# Side-chain replacements in a minibinder for a ParB/Sulfiredoxin domain-containing protein

The starting design is a 70-residue minibinder that rests two helices and their connecting loop against its target, a ParB/Sulfiredoxin domain-containing protein.

Target sequence: MEKAFLLHLDKIQPSQLYISQAKLKRVLDIIEKEGFEALPPIPVIRLKGFIIYTDGHTRAMAAYLSGLEEVLVYWDEDELDLQAYEICVDWCLDEEIKSISDLKDRIIPHSDYEILWYERCRKMQEDLENKKERR

Starting design: SERRRREAERAKHRRILRELADDFMSAIYLHPPEELRRAFARMVNRVVTDPELRAELMREFEALLERALR

The binder's first helix runs past target Lys23, Arg26, Ile30 and Glu34. Its loop meets the target helices bearing Tyr85 and Cys121, and its second helix faces target Pro40, Asp78 and Glu79. All structures and binding outcomes here are computed, not measured. Each design is compared with the working design, the best so far.

## Glutamate in place of Lys12, methionine in place of Arg46

Binder Lys12 lies against target Glu34, and binder Arg46 against target Met1. Carrying both replacements, the binder forms a weaker predicted interaction than the working design. No reliable pose emerges. Glutamate may repel target Glu34, but the two effects cannot be separated.

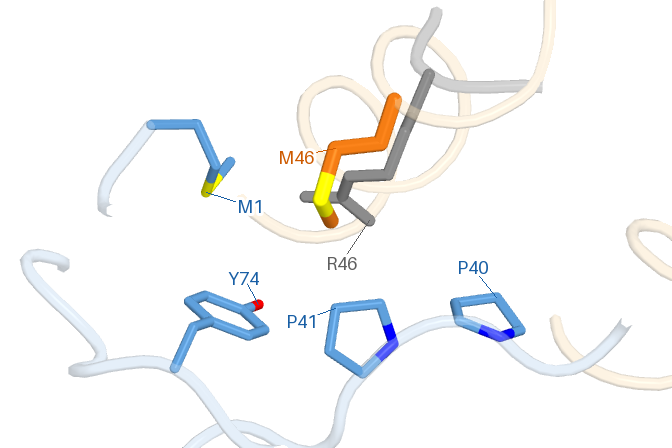
Methionine (orange) in place of binder Arg46 (gray), with target Met1, Pro40, Pro41 and Tyr74 in blue. The close-ups each come from a single predicted structure, whose polar contacts are dashed; some don't hold up in repeat predictions, and the text doesn't count them.

## Arginine in place of Phe24, tryptophan in place of Tyr29

Binder Phe24 grazes target Asp55, while binder Tyr29 nestles against target Tyr118, Cys121 and Arg122 and makes a backbone hydrogen bond to Gln125. The pair weakens predicted affinity. The binder's placement becomes uncertain, and either replacement could be responsible.

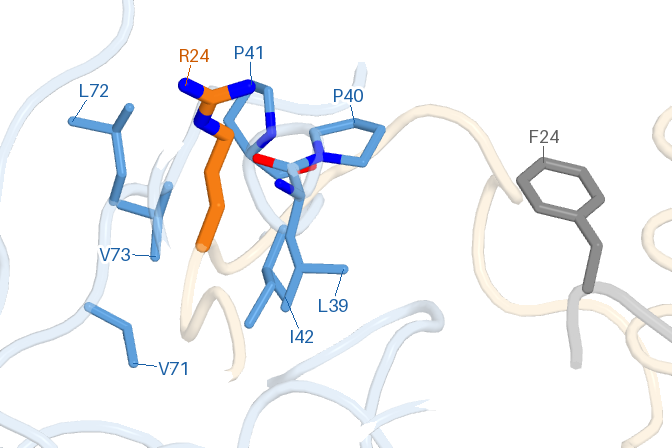
Arginine in place of binder Phe24, overlaid on the earlier pose, with target Leu39, Pro40, Pro41 and Leu72.

## Valine in place of Ile16, methionine in place of Ser26

Binder Ile16 touches target Ile30, and binder Ser26 hydrogen-bonds to target Lys23, Tyr113 and, through the backbone, Trp117. Relative to the working design, these replacements greatly weaken the modelled association. No dependable structure results, though methionine's lack of a hydroxyl may contribute.

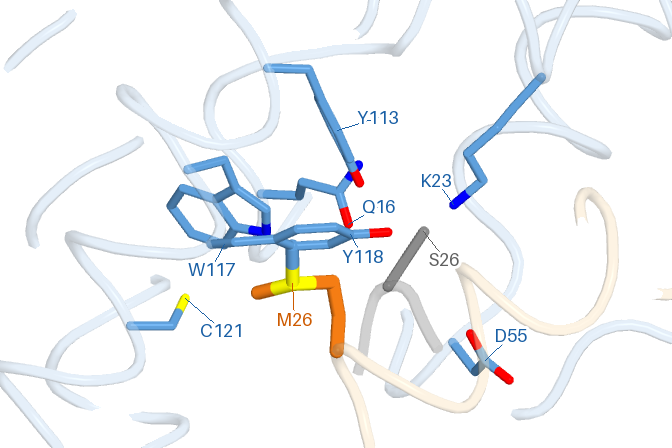
Methionine in place of binder Ser26, with target Lys23, Tyr113 and Trp117.

## Tyrosine in place of Ile16

Here binder Ile16, the neighbor of target Ile30, changes alone. The resulting design is predicted to bind more loosely than the working design. Its pose is unresolved, but the aromatic ring may be too bulky for this spot.

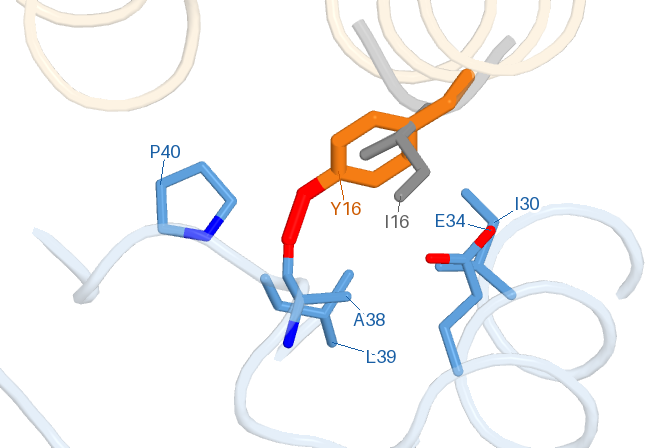
Tyrosine in place of binder Ile16, with target Ile30, Glu34 and Leu39.

## Methionine in place of Tyr29

This replacement removes the binder ring lying against target Tyr118, Cys121 and Arg122. Carrying methionine, the binder forms a weaker computed interaction than the working design. It cannot be placed reliably; a flexible chain may substitute poorly for a flat ring.

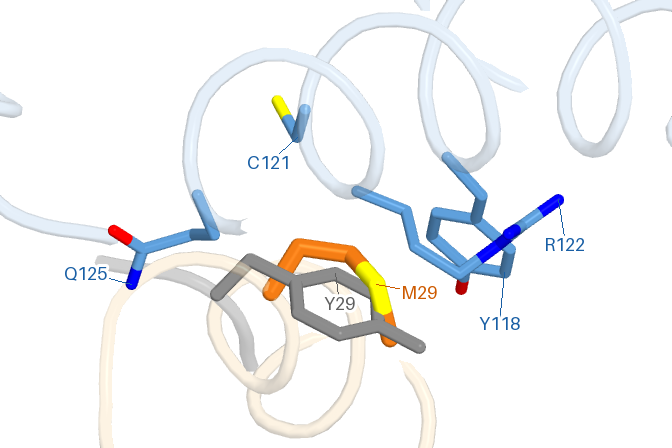
Methionine in place of binder Tyr29, with target Tyr118, Cys121, Arg122 and Gln125.

## Asparagine in place of Arg42

Arg42, on the binder's second helix, forms a salt bridge with target Asp78. Asparagine lowers predicted affinity. The geometry is uncertain, but a short, neutral side chain cannot keep that charge pairing, which plausibly explains the loss.

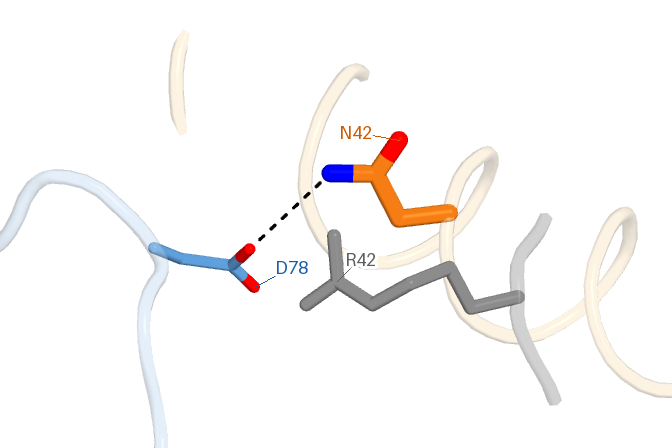
Asparagine in place of binder Arg42, with target Asp78.

## Tyrosine in place of Arg15, methionine in place of Ser26

Binder Arg15 pairs with target Glu34, and binder Ser26 hydrogen-bonds to target Lys23, Tyr113 and Trp117. Relative to the working design, the replacements sharply weaken the predicted association, leaving no trustworthy pose. Methionine at position 26 now features in two large losses, which makes it a suspect without isolating it.

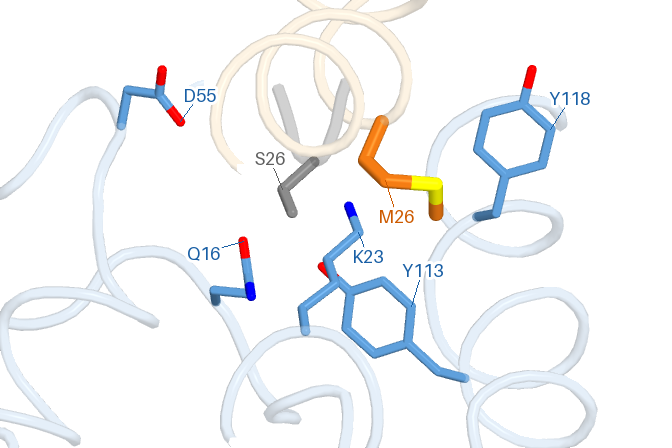
Methionine in place of binder Ser26, with target Gln16, Lys23 and Tyr113.

## Arginine in place of Lys12, leucine in place of Glu19

Binder Lys12 touches target Glu34, while binder Glu19 lies against target Ile30 and forms a salt bridge with Arg26. With both replaced, the design is predicted to bind about as tightly as the working design, and is set aside.

Binder Arg12 still touches target Glu34. Binder Leu19 meets target Val27, Ile30 and Arg59, but binder Ile16 and Leu20 lose touch with the latter two, respectively. New nonpolar packing may roughly offset these losses and the missing salt bridge.

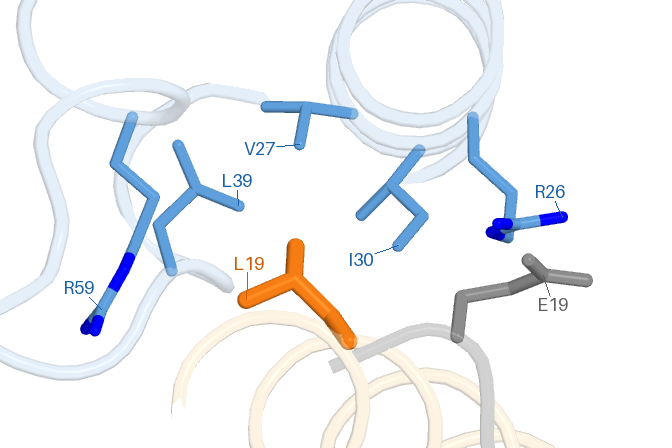
Leucine in place of binder Glu19, with target Arg26, Val27, Ile30 and Arg59.

## Isoleucine in place of Tyr29

A branched side chain replaces the binder ring beside target Tyr118, Cys121 and Arg122. Carrying isoleucine, the binder forms a weaker predicted interaction than the working design, with no settled pose. Taken with methionine at this position, the result suggests that hydrophobicity alone is insufficient.

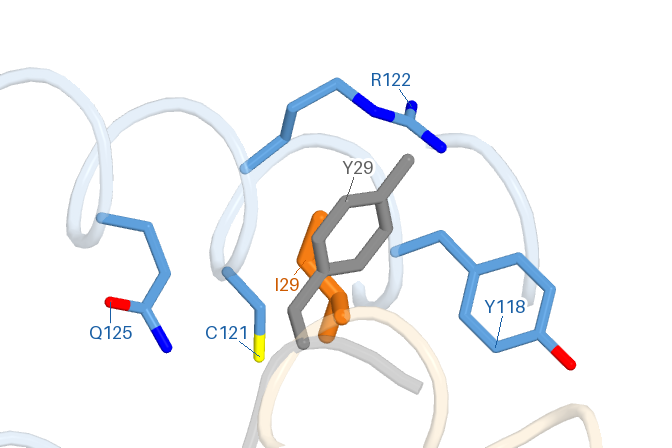
Isoleucine in place of binder Tyr29, with target Tyr118, Cys121 and Arg122.

## Lysine in place of Glu35, leucine in place of Met43

Binder Glu35 sits near the like charges of target Asp78 and Glu79, and binder Met43 rests on target Pro40. The pair leaves predicted affinity essentially as it is, and is not kept. Binder Lys35 forms salt bridges with target Asp76 and Asp78, whereas binder Leu43 scarcely reaches target Pro40. Better charge matching and poorer packing may cancel.

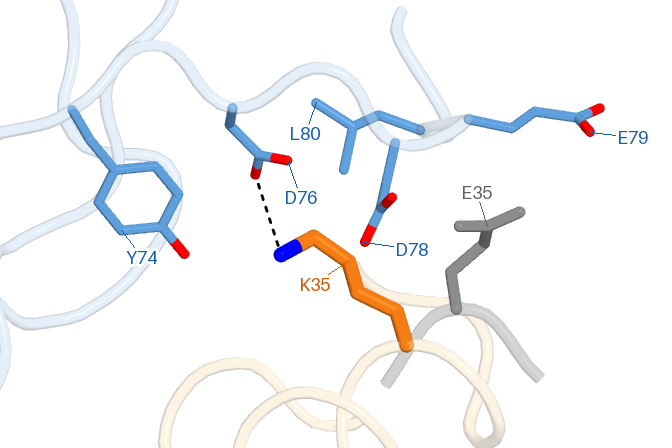
Lysine in place of binder Glu35, with target Asp76, Asp78 and Glu79.

## Tyrosine in place of Arg46

Arg46, on the binder's second helix, contacts target Met1. Relative to the working design, tyrosine greatly strengthens the predicted association. Its ring keeps that contact and also covers target Pro40 and Pro41, while binder Phe24 settles against target Asp55. Aromatic faces pack well against proline rings, a likely source of the gain. This becomes the working design.

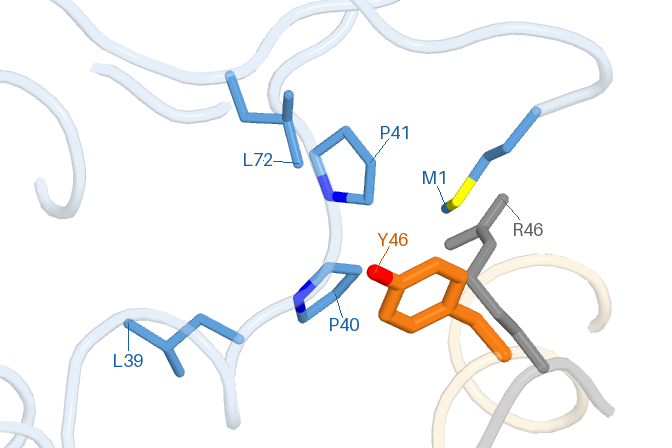
Tyrosine in place of binder Arg46, with target Met1, Pro40 and Pro41.

## Leucine in place of His31

His31, in the binder's loop, leans on target Leu80. With leucine there, the design is expected to bind far more loosely than the working design. Leucine keeps the contact, but neighboring binder Leu30 parts from target Ala84 and Cys88. Histidine may therefore help seat the loop as a whole.

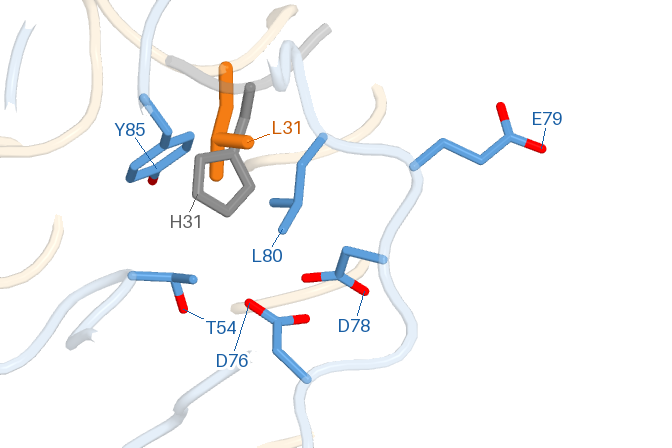
Leucine in place of binder His31, with target Thr54, Leu80 and Tyr85.

## Leucine in place of Asp22

Binder Asp22 makes a salt bridge with target Arg26 and a backbone hydrogen bond with target Lys23. Carrying leucine, the binder forms a far weaker modelled interaction than the working design. Leucine only brushes these residues, so the likely cost is losing polar bonds without gaining packing in return.

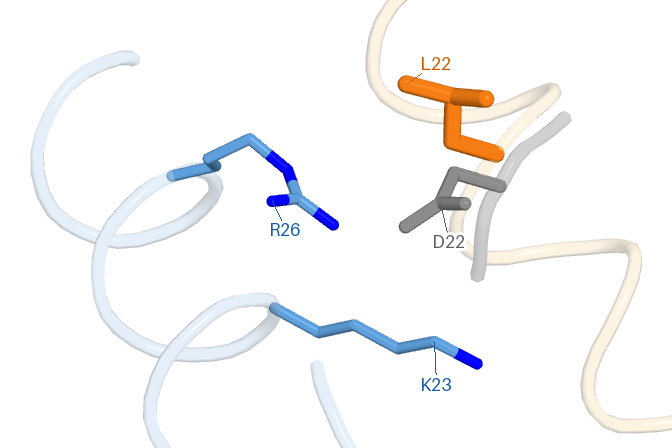
Leucine in place of binder Asp22, with target Lys23 and Arg26.

## Alanine in place of both Glu19 and Glu35

Binder Glu19 pairs with target Arg26 and touches Ile30, while binder Glu35 faces acidic target Asp78 and Glu79. The double replacement improves predicted affinity, and both alanines are carried forward.

Binder Ala19 touches target Arg26, and binder Ala35 touches target Asp78. Binder Arg38 gains a salt bridge to target Asp78, and binder Arg42 adds bonds to target Tyr74 and Asp76. Removing a repulsive charge may let these arginines engage, although neither alanine can be credited alone.

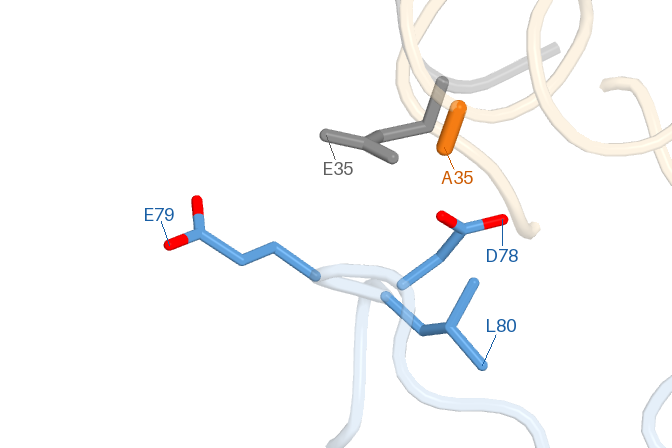
Alanine in place of binder Glu35, with target Asp78, Glu79 and Leu80.

## Leucine in place of Phe24

Phe24, on the binder's first helix, now lies against target Asp55. Relative to the working design, leucine strengthens the computed association, and it is kept. The Asp55 contact persists and binder His31 reaches target Thr54, while binder Asp23 and Ala35 release target Lys23 and Asp78, respectively. A smaller side chain may let the binder settle differently, but the contacts offer no clear explanation.

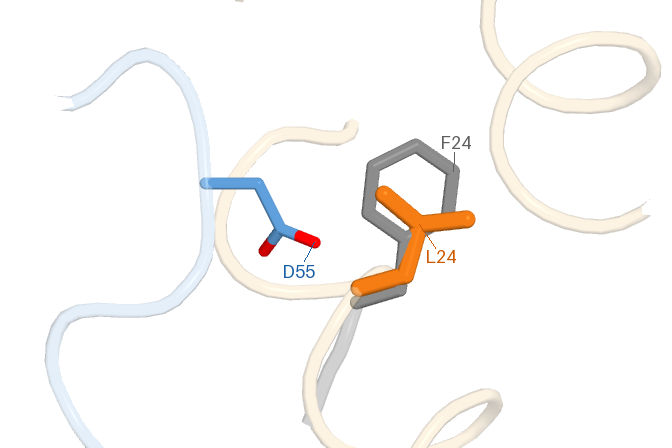
Leucine in place of binder Phe24, with target Asp55.

## Tyrosine in place of Ser26

Binder Ser26 still hydrogen-bonds to target Lys23, Tyr113 and Trp117. With tyrosine, the design is predicted to bind about as tightly as the working design, so serine stays. The ring lies against target Lys23, Tyr113 and Tyr118, and new hydrogen bonds reach target His110 and Glu114. A large residue apparently fits, with its new bonds perhaps repaying those lost.

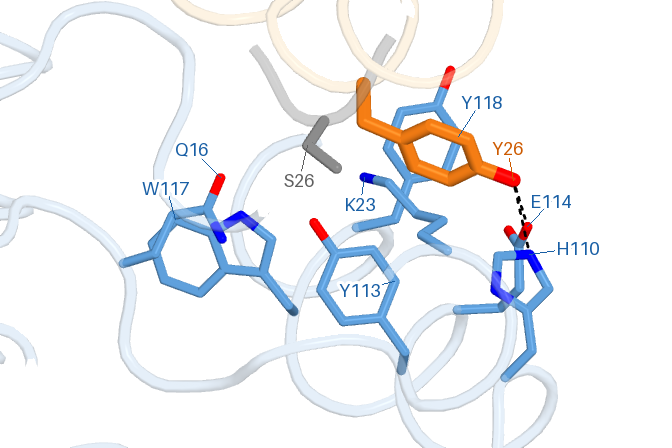
Tyrosine in place of binder Ser26, with target Lys23, His110, Tyr113 and Glu114.

## Proline in place of Arg15

Binder Arg15 forms a salt bridge with target Glu34 but also sits near positively charged target Lys33. Carrying proline, the binder forms a predicted interaction that roughly matches that of the working design, which is retained. Proline just grazes target Ile30, and binder Lys12 takes over the salt bridge. That exchange may explain the tolerance, despite proline's tendency to disturb helices.

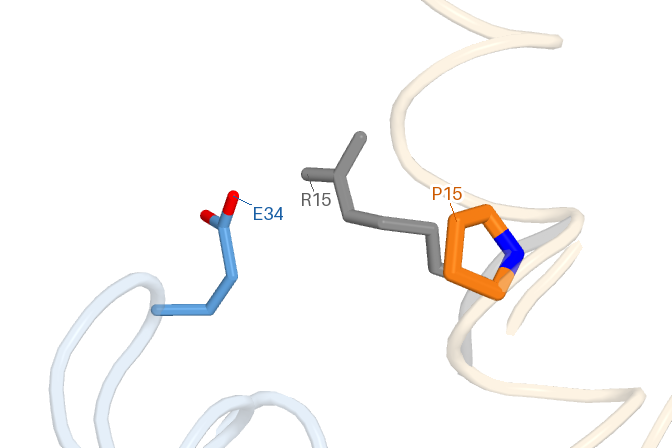
Proline in place of binder Arg15, with target Glu34.

## Tyrosine in place of Asp22

Binder Asp22 engages target Arg26 by charge and target Lys23 through a backbone hydrogen bond. Tyrosine leaves predicted affinity about the same, and is not adopted. It keeps the backbone bond, spreads over target Ala22, Lys23 and Arg26, and hydrogen-bonds to target His110. Unlike leucine, it appears to compensate for the lost salt bridge.

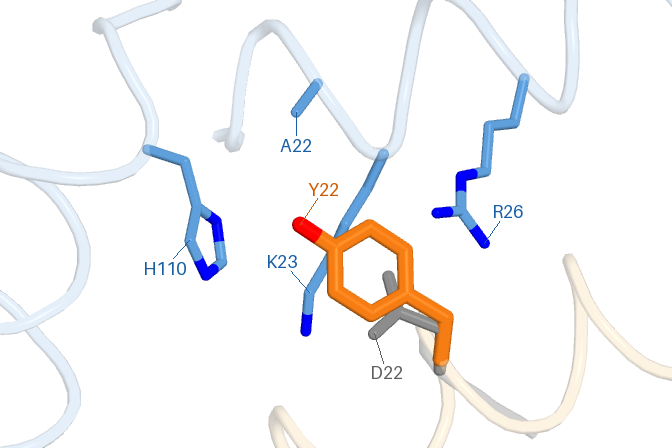
Tyrosine in place of binder Asp22, with target Ala22, Lys23, Arg26 and His110.

## The final design and what the target wants

The best design carries alanine in place of Glu19 and Glu35, leucine in place of Phe24 and tyrosine in place of Arg46. It is predicted to bind far better than the starting design, with a confidently modelled interface.

Final design: SERRRREAERAKHRRILRALADDLMSAIYLHPPEALRRAFARMVNYVVTDPELRAELMREFEALLERALR

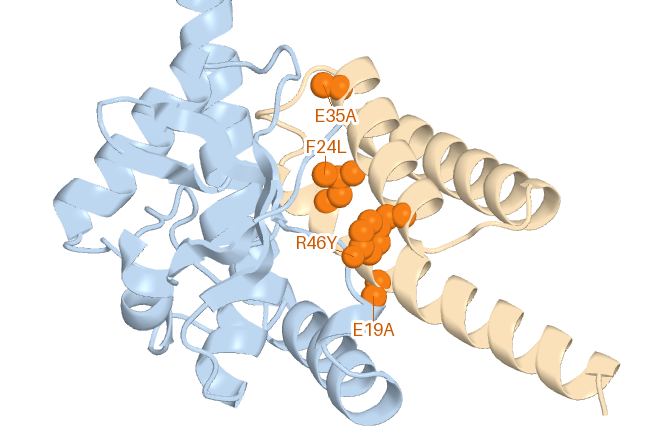
The final complex, with the target pale blue, the binder pale orange and the side chains that differ from the start as orange spheres.

On the binder's second helix, the predictions most clearly favor tyrosine at position 46, covering target Pro40 and Pro41. They also favor arginine at 42, which joins binder Arg38 at the target's acidic loop around Asp78. Small, neutral residues at binder positions 19 and 35, taken together, do better than glutamates.

In the binder's loop, the predictions favor keeping Tyr29 and His31, with Leu30 seated between them against target Ala84, Tyr85 and Cys88. On the first helix, they prefer isoleucine to tyrosine at 16 and leucine to phenylalanine at 24. Binder positions 22 and 26 appear to need side chains capable of polar bonds, either the original aspartate and serine or a tyrosine that finds new partners, while position 15 is more forgiving.

The predictions argue against leucine at binder position 22 or 31, methionine or isoleucine at 29, asparagine at 42 and, less certainly, methionine at 26. Nonpolar surface seems to help where it meets a complementary patch without sacrificing the polar bonds or loop packing already in place.